# Mutations in an antibody Fv directed at NSE2

## The target surface and the starting design

The binder covers a surface made mostly of loops on the E3 SUMO-protein ligase NSE2 from Ancylostomatidae. One stretch near the start of the sequence presents basic side chains, and a later one presents prolines, a serine and a leucine. All structures and binding outcomes here come from computation, not experiment.

Target sequence, possibly a single domain: MAVVGVVRSHKDPLGGGLIKDPVKSKHCGHVYDRATLQQYISDNRARHNACYQCPYSLCPSKKNMDMKDMVDCPEFLLS

Starting Fv: VH: EVQLVESGGGLVKPGGSLKLSCTASGFIFSDFDMSWVRQTPEKRLEWVAFINSDGSYTYYPDTVKGRFTISRDNAENTLYLQMSSLKSEDTAIYYCARNEGPAIDYWGLGTTLTVSS VL: DIQMTQSPSSLSASLGGRVTITCKASQDIFKLLAWYQHKPGKGPRLLIHYASRLEPGIPSRFSGSGSGRDYSFSISNLEPEDVATYYCLQTRGSGSFGAGTKLELK

Co-folded model of the target and the binder:
Amino acid sequence: MAVVGVVRSHKDPLGGGLIKDPVKSKHCGHVYDRATLQQYISDNRARHNACYQCPYSLCPSKKNMDMKDMVDCPEFLLS
Amino acid sequence: EVQLVESGGGLVKPGGSLKLSCTASGFIFSDFDMSWVRQTPEKRLEWVAFINSDGSYTYYPDTVKGRFTISRDNAENTLYLQMSSLKSEDTAIYYCARNEGPAIDYWGLGTTLTVSS
Amino acid sequence: DIQMTQSPSSLSASLGGRVTITCKASQDIFKLLAWYQHKPGKGPRLLIHYASRLEPGIPSRFSGSGSGRDYSFSISNLEPEDVATYYCLQTRGSGSFGAGTKLELK
Repeated sequence: MAVVGVVRSHKDPLGGGLIKDPVKSKHCGHVYDRATLQQYISDNRARHNACYQCPYSLCPSKKNMDMKDMVDCPEFLLS
Repeated sequence: EVQLVESGGGLVKPGGSLKLSCTASGFIFSDFDMSWVRQTPEKRLEWVAFINSDGSYTYYPDTVKGRFTISRDNAENTLYLQMSSLKSEDTAIYYCARNEGPAIDYWGLGTTLTVSS
Repeated sequence: DIQMTQSPSSLSASLGGRVTITCKASQDIFKLLAWYQHKPGKGPRLLIHYASRLEPGIPSRFSGSGSGRDYSFSISNLEPEDVATYYCLQTRGSGSFGAGTKLELK
């Protein structure tokens, strides 16, 4: 349950809903849902795509996404 | 409700300078990346400046790089665009824009810059 | 850079009808595409992100679909307030907008 005036809805850039299990990139600081990020990375690797960088608009990070570059970000849900 | 209110547009001669401001309310400004997007007289939309939430990274397309500077004051909930060496092709409506994930989710009403001799 | 080719540039349709607008990217954008409605004197309004996800408060008569390079946006049961210009935005790379589609009612 969101607390009125404290929690803002944050869209999952790779899915159709809100971020439920937040992880944060060490490289750009953007936050993703763990499950959809894992799927994005897995799908791109399976298709041998050369580029699967951060999906946030105009993100400066050009490195392909890797789960090893993520840290847990549970505090995202508290804000 | 999210509100973005631009100001500072006007008529400027070529070579001149102008600073646009955007006051944000209804959300925690320091949590969001922000942008300036302009609409040309031909109704084309062009992304002209980007700044991340803490101001540590900015981006500009080549058309304005070196002439435009985006900045933010998170304590005052204000976004800025300093424009210099203005050209006639910079004539446009300039929108303050909030970035959320893969999109811009809120735009202001815009402020008009006209560059004319 | 990724170019977006939006078509048609304008169209006219009857109240209650259906229209479809397309955007084609010069390369795969992996559904990182948004649709905007723009009316004179107002800022653009986000309707759809991630190719098909409706924003909160947007009526279900708006829809989007597509993958790869090819994306479509449709409005069903057209209403007078739908008169506007519509733009797509790709956000895979540095971001680029389609040229816009002006919708008018007959």

Binder residues carry H: (heavy chain) or L: (light chain), and target residues have no prefix. Numbering is sequential along each chain rather than following an antibody scheme.

At the start, H:W47, H:F50 and H:Y59 gather around L58, H:G101 forms a main-chain hydrogen bond with S57, and L:E55 makes a salt bridge with K11. Each trial mutates the best design so far, called the parent, and is compared with it.

## Trial 1: H:F50Q/L:S94W

With H:F50Q/L:S94W, predicted binding is weaker, and the parent is kept. In the parent, H:F50 in CDR-H2 rests against L58, which L:S94 in CDR-L3 only grazes. The mutant has no reliable modelled pose, so its contacts are unknown. Either a polar amide or a bulky indole beside L58 could be responsible.

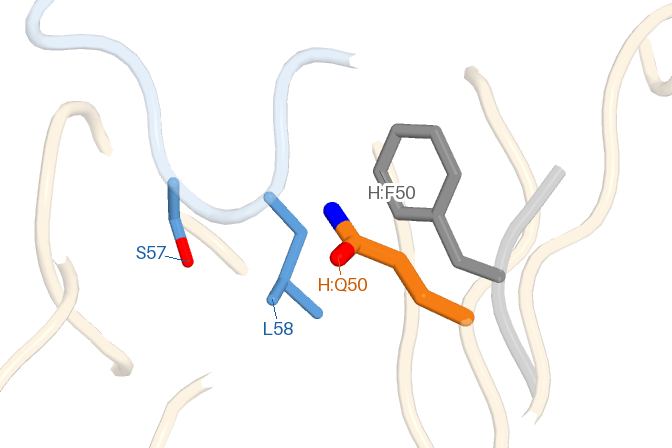
H:F50Q near S57 and L58, with the old side chain in gray, the new one in orange and target residues in blue. In every panel, a dashed line is a polar contact in that particular model; the text goes by what most predictions agree on, which may be fewer bonds.

## Trial 2: H:Y57K/H:E100D

H:Y57K/H:E100D leaves predicted affinity about the same and is not carried forward. In CDR-H2, lysine trades the tyrosine's packing against P60 for a hydrogen bond to the H27 backbone. In CDR-H3, H:E100 only skims S9, H10 and K11, whereas the shorter aspartate hydrogen-bonds to S9 and forms a salt bridge with K11. The polar gains may be offset by the lost packing.

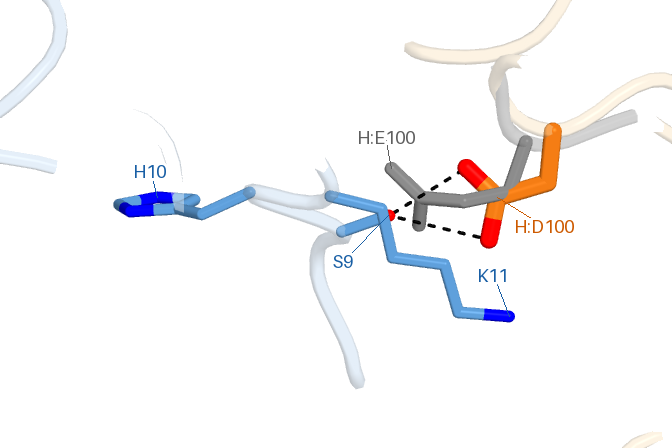
H:E100D with target residues S9, H10 and K11.

## Trial 3: H:P102Q/L:F30Q

H:P102Q/L:F30Q comes out far ahead in the prediction and becomes the parent. In CDR-L1, L:F30 lies against N49. The glutamine instead hydrogen-bonds to the helical residues Y40 and N44 and to the C51 backbone, and packs against N44 and Y52. Nearby, L:D28 gains a hydrogen bond to N49.

In CDR-H3, H:Q102 makes only light contact, giving up the proline's packing on P13 and its backbone hydrogen bond to S57. The contacts suggest that the gain comes from L:Q30, whose amide suits a polar patch, but this trial does not separate the mutations.

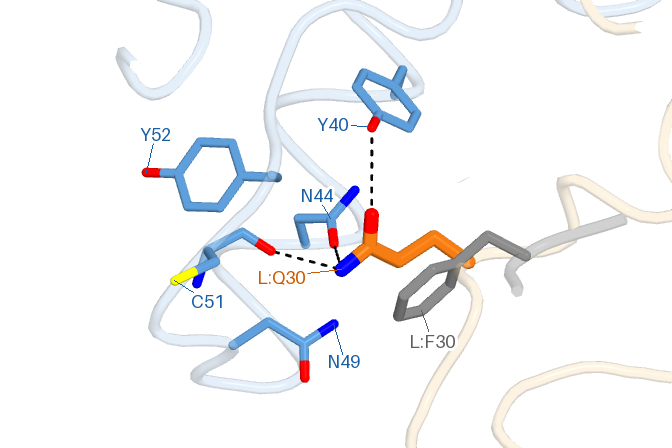
L:F30Q with target residues Y40, N44, N49, C51 and Y52.

## Trial 4: H:Q102T/H:A103S

Predicted affinity increases with H:Q102T/H:A103S, and both CDR-H3 mutations are carried forward. Where the glutamine only brushes the target, H:T102 settles against P13 and P55. H:S103, like the alanine, hardly reaches S57. Elsewhere, L:Y50 gains packing with Y40, and L:R53 meets G16 and bonds to the L14 backbone, although the hydrogen bond from L:Q30 to Y40 and one between H:G101 and S57 are lost. A short, branched side chain plausibly fits the prolines better, but the serine may also contribute.

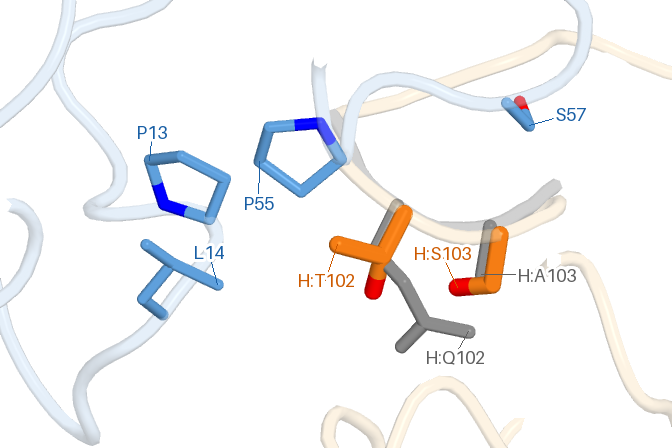
H:Q102T/H:A103S with target residues P13, L14, P55 and S57.

## Trial 5: H:F50M/L:Q30G

Computed binding goes down sharply with H:F50M/L:Q30G, so the parent stays. Methionine preserves the phenylalanine's contact with L58. Glycine, lacking a side chain, loses the hydrogen bonds to N44 and C51 and the packing with N44 and Y52, leaving a faint contact with R47. The bond from L:D28 to N49 also disappears. The emptied CDR-L1 site is the likelier cause.

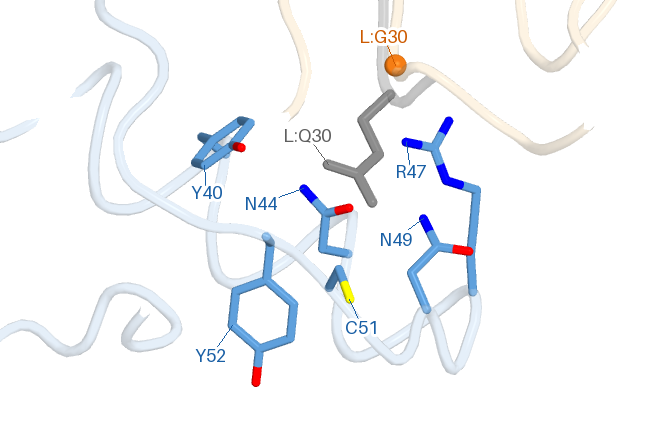
L:Q30G with target residues including N44, R47, C51 and Y52.

## Trial 6: H:G101N/L:Y50M

H:G101N/L:Y50M comes out far behind in the prediction and is dropped. In the parent, H:G101 in CDR-H3 pairs its backbone with that of S57, and L:Y50 in CDR-L2 lies against L14 and Y40. The mutant cannot be placed on the target with confidence. Such a close backbone approach may leave no room for a side chain, though losing the aromatic ring could matter too.

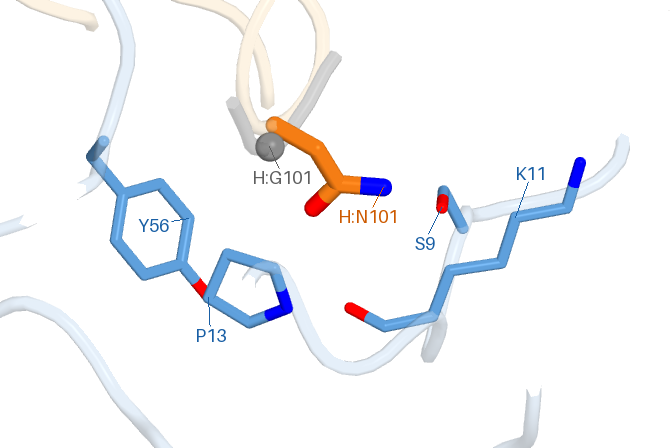
H:G101N with target residues S9, K11, P13 and Y56.

## Trial 7: H:G101D/L:L32M

Predicted binding is much weaker with H:G101D/L:L32M, and the parent is retained. The mutations replace the glycine bonded to S57 and the CDR-L1 leucine that rests on P55. Again no dependable pose emerges. Aspartate adds both bulk and charge, which fits a need for glycine here, but its effect cannot be told apart from that of the methionine.

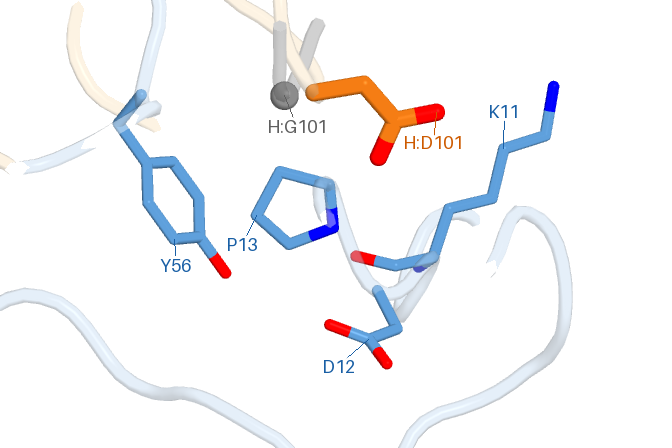
H:G101D with target residues K11, D12, P13 and Y56.

## Trial 8: H:Y57R/H:S103N

With H:Y57R/H:S103N, predicted affinity decreases greatly, and neither mutation is kept. Arginine maintains the tyrosine's contact with P60 and adds a hydrogen bond to the H27 backbone. H:N103 bonds through its backbone to S57, which the serine only grazes. However, the binder shifts, separating H:Y59 from L58 and costing CDR-L1 its packing on N44 and its bond to N49. The new bonds apparently fail to compensate.

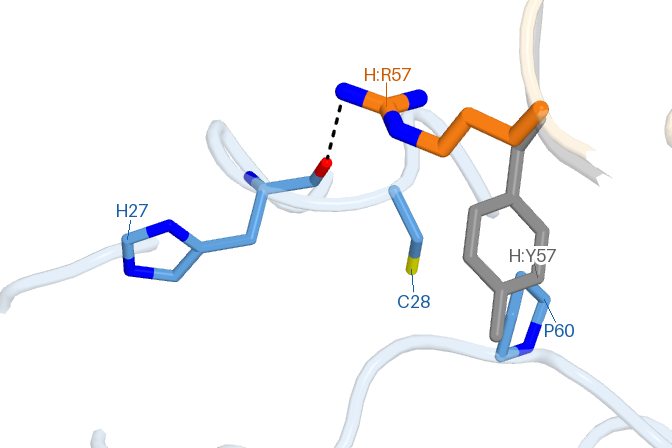
H:Y57R with target residues H27, C28 and P60, the old binder laid onto the new pose.

## Trial 9: L:Q30F

The reversion L:Q30F comes out far behind in the prediction, so glutamine stays. Phenylalanine packs against N44 and N49 but cannot make the amide's hydrogen bonds to N44 and the C51 backbone. L:Y50 also leaves Y40, and L:R53 loses its bond to L14. This single mutation isolates the value of L:Q30 and supports the reading of trial 3.

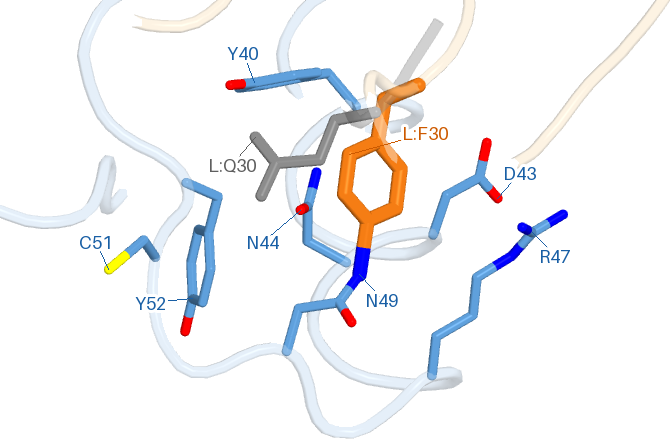
L:Q30F with target residues including Y40, N44, N49, C51 and Y52.

## Trial 10: H:D31L/H:Y57A

Computed binding goes down steeply for H:D31L/H:Y57A, leaving the parent in place. In CDR-H1, leucine packs along R8, which the aspartate scarcely reaches, but it removes a negative charge near that arginine. Alanine gives up most of the tyrosine's contact with P60. H:F50 and H:Y59 now meet P60, while H:Y59 leaves L58 and CDR-L1 loses contacts with N44 and N49. Both the lost charge and the rearranged aromatic cluster may contribute.

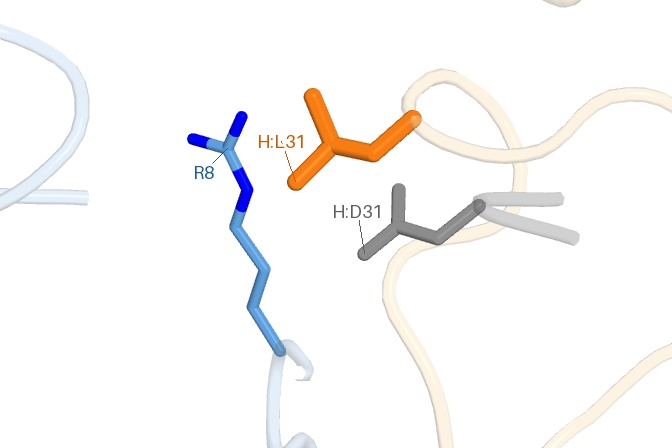
H:D31L with target residue R8.

## Trial 11: H:D33N/L:L32R

H:D33N/L:L32R makes predicted binding much weaker and is set aside. In the parent, H:D33 in CDR-H1 lightly touches the target's strand residue H30, and L:L32 sits against P55. The modelled complex is too uncertain to give new contacts. A long, charged arginine is probably a poor partner for the nonpolar proline ring, although neutralizing the aspartate may also carry a cost.

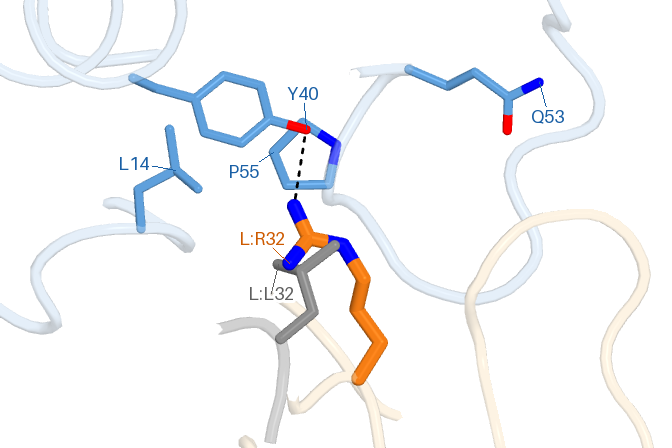
L:L32R with target residues L14, Y40, Q53 and P55.

## Trial 12: H:T102I

Predicted affinity decreases sharply with H:T102I, and threonine is retained. Both side chains pack against P13 and P55, so the contacts do not explain the result. Isoleucine is larger and has no hydroxyl, and either difference could matter.

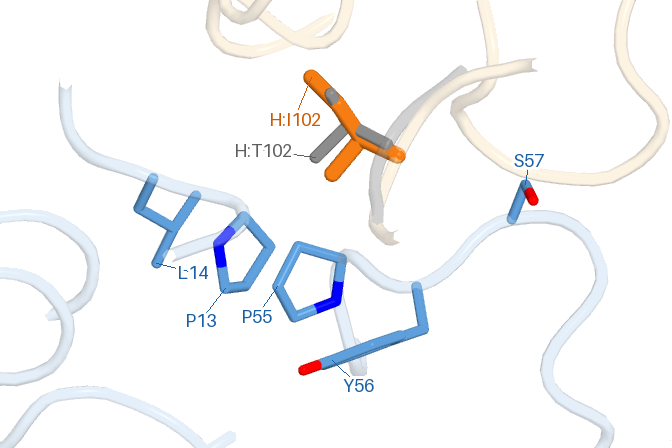
H:T102I with target residues P13, L14, P55, Y56 and S57.

## Trial 13: H:F32E

With H:F32E, computed binding goes up, and the mutant becomes the parent. This CDR-H1 position is peripheral: phenylalanine just reaches V7, and glutamate just reaches S9. Nearby, H:I28 gains packing against V7. The loop may settle more closely, or the negative charge may complement the stretch containing R8 and K11, although the glutamate makes no salt bridge itself.

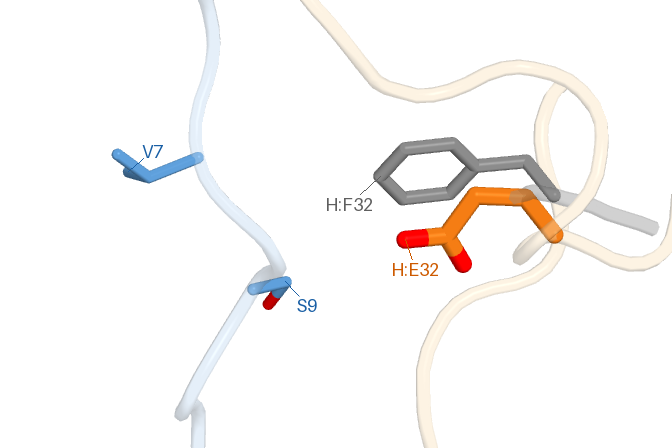
H:F32E with target residues V7 and S9.

## Trial 14: H:G101D/L:Y50F

H:G101D/L:Y50F comes out far behind the new parent in the prediction and is discarded. No trustworthy pose shows what becomes of the backbone bond to S57 or the packing against L14 and Y40. Phenylalanine keeps the tyrosine's ring, so suspicion falls mainly on the loss of glycine, as shared with trials 6 and 7, though none of these tests it alone.

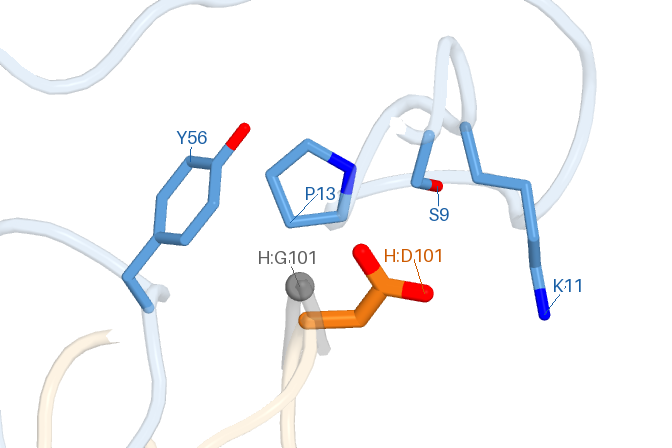
H:G101D with target residues S9, K11, P13 and Y56.

## Trial 15: H:T102I

On the parent carrying H:E32, H:T102I again gives weaker predicted binding, though less severely, and is not kept. Isoleucine still lies against P13 and P55 as threonine does, and no contact change accounts for the drop. The agreement between backgrounds suggests that extra hydrophobic bulk does not help here.

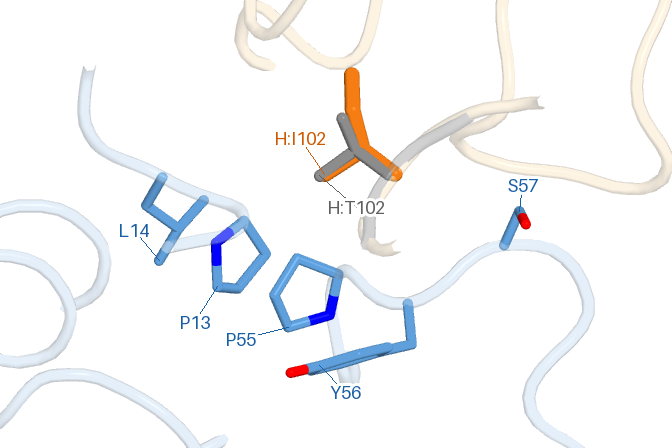
H:T102I beside target residues P13, L14, P55, Y56 and S57.

## Trial 16: H:Y59W

Computed binding is essentially unchanged by H:Y59W, and the parent stands. Tryptophan covers L58 from CDR-H2 just as tyrosine does. The position seems to accept either aromatic side chain, with no benefit from the larger ring system.

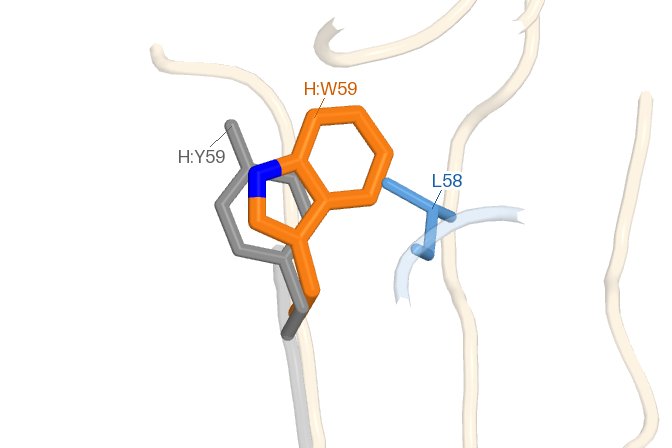
H:Y59W with target residue L58.

## Trial 17: L:H49Q

Predicted affinity decreases greatly with L:H49Q, so histidine remains. This framework residue hydrogen-bonds to the backbone of D12 and G15, whereas glutamine only skims K11 and P13. The salt bridge from H:D105 to K11 and the packing of L:Y50 on Y40 are also lost. The rigid imidazole probably positions its nitrogens in a way that a flexible amide does not reproduce.

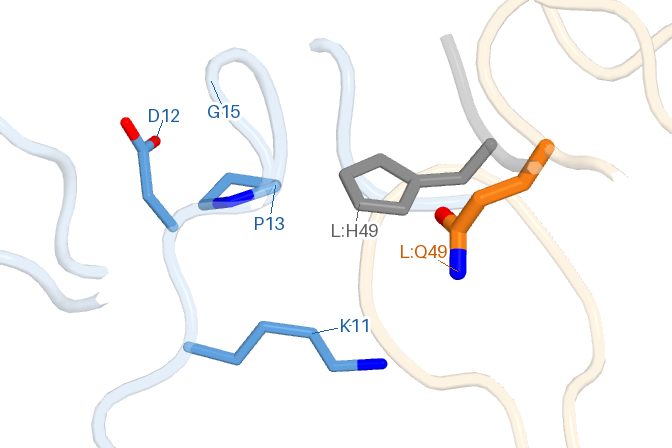
L:H49Q with target residues K11, D12, P13 and G15.

## Trial 18: H:D33E/L:L54T

For H:D33E/L:L54T, predicted binding is much weaker, and the parent is kept. The longer glutamate turns a faint contact with the target's H30 into a hydrogen bond. In CDR-L2, threonine loses the leucine's slight contact with G16, and elsewhere H:I28 comes away from R8. These modest changes do not readily explain so large a drop, and neither mutation can be singled out.

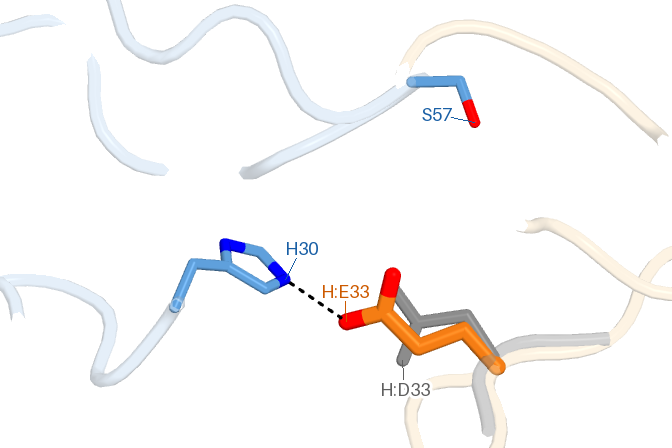
H:D33E with target residues H30 and S57.

## The final design

The best design is the parent from trial 13, which carries H:F32E/H:P102T/H:A103S/L:F30Q relative to the start. Its predicted binding is much stronger than that of the starting Fv, and its interface is modelled with confidence.

Final Fv: VH: EVQLVESGGGLVKPGGSLKLSCTASGFIFSDEDMSWVRQTPEKRLEWVAFINSDGSYTYYPDTVKGRFTISRDNAENTLYLQMSSLKSEDTAIYYCARNEGTSIDYWGLGTTLTVSS VL: DIQMTQSPSSLSASLGGRVTITCKASQDIQKLLAWYQHKPGKGPRLLIHYASRLEPGIPSRFSGSGSGRDYSFSISNLEPEDVATYYCLQTRGSGSFGAGTKLELK

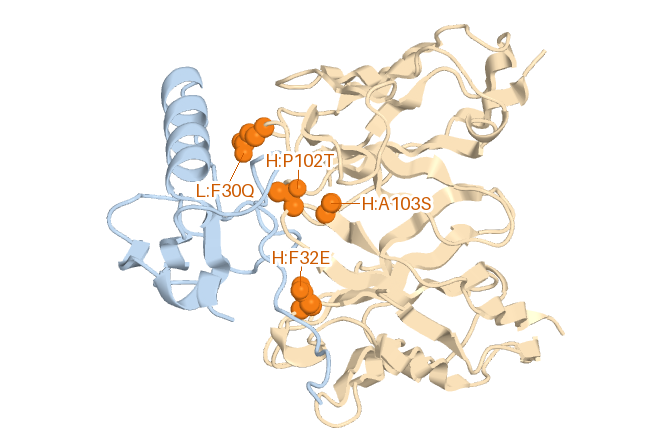
The whole final complex, with the target in pale blue, the binder in pale orange and side chains that differ from the start as orange spheres.

## What the target wants from a binder

The predictions favor glutamine at L:30, packed against N44 and bonded to the C51 backbone, and histidine at L:49, bonded to the backbone of D12 and G15. Against P13 and P55, they prefer a compact threonine at H:102 to isoleucine, and at the edge they prefer glutamate to phenylalanine at H:32. Single mutations support each of these choices. Paired mutations suggest, less firmly, keeping glycine at H:101 for its approach to S57 and leucine at L:32 against P55.

In the favored model, aromatic rings cover nonpolar side chains: H:W47, H:F50 and H:Y59 surround L58, H:Y57 meets P60, and L:Y50 lies against L14 and Y40. Tryptophan is tolerated at H:59. Acidic residues answer the basic ones, with H:D31 at R8, H:D105 and L:E55 at K11, and L:D28 at R47.

The predictions argue against removing the polar anchors at L:30 and L:49, adding a side chain at H:101, or enlarging the threonine at H:102. They also give little reason to pursue a new hydrogen bond when it comes at the cost of established packing.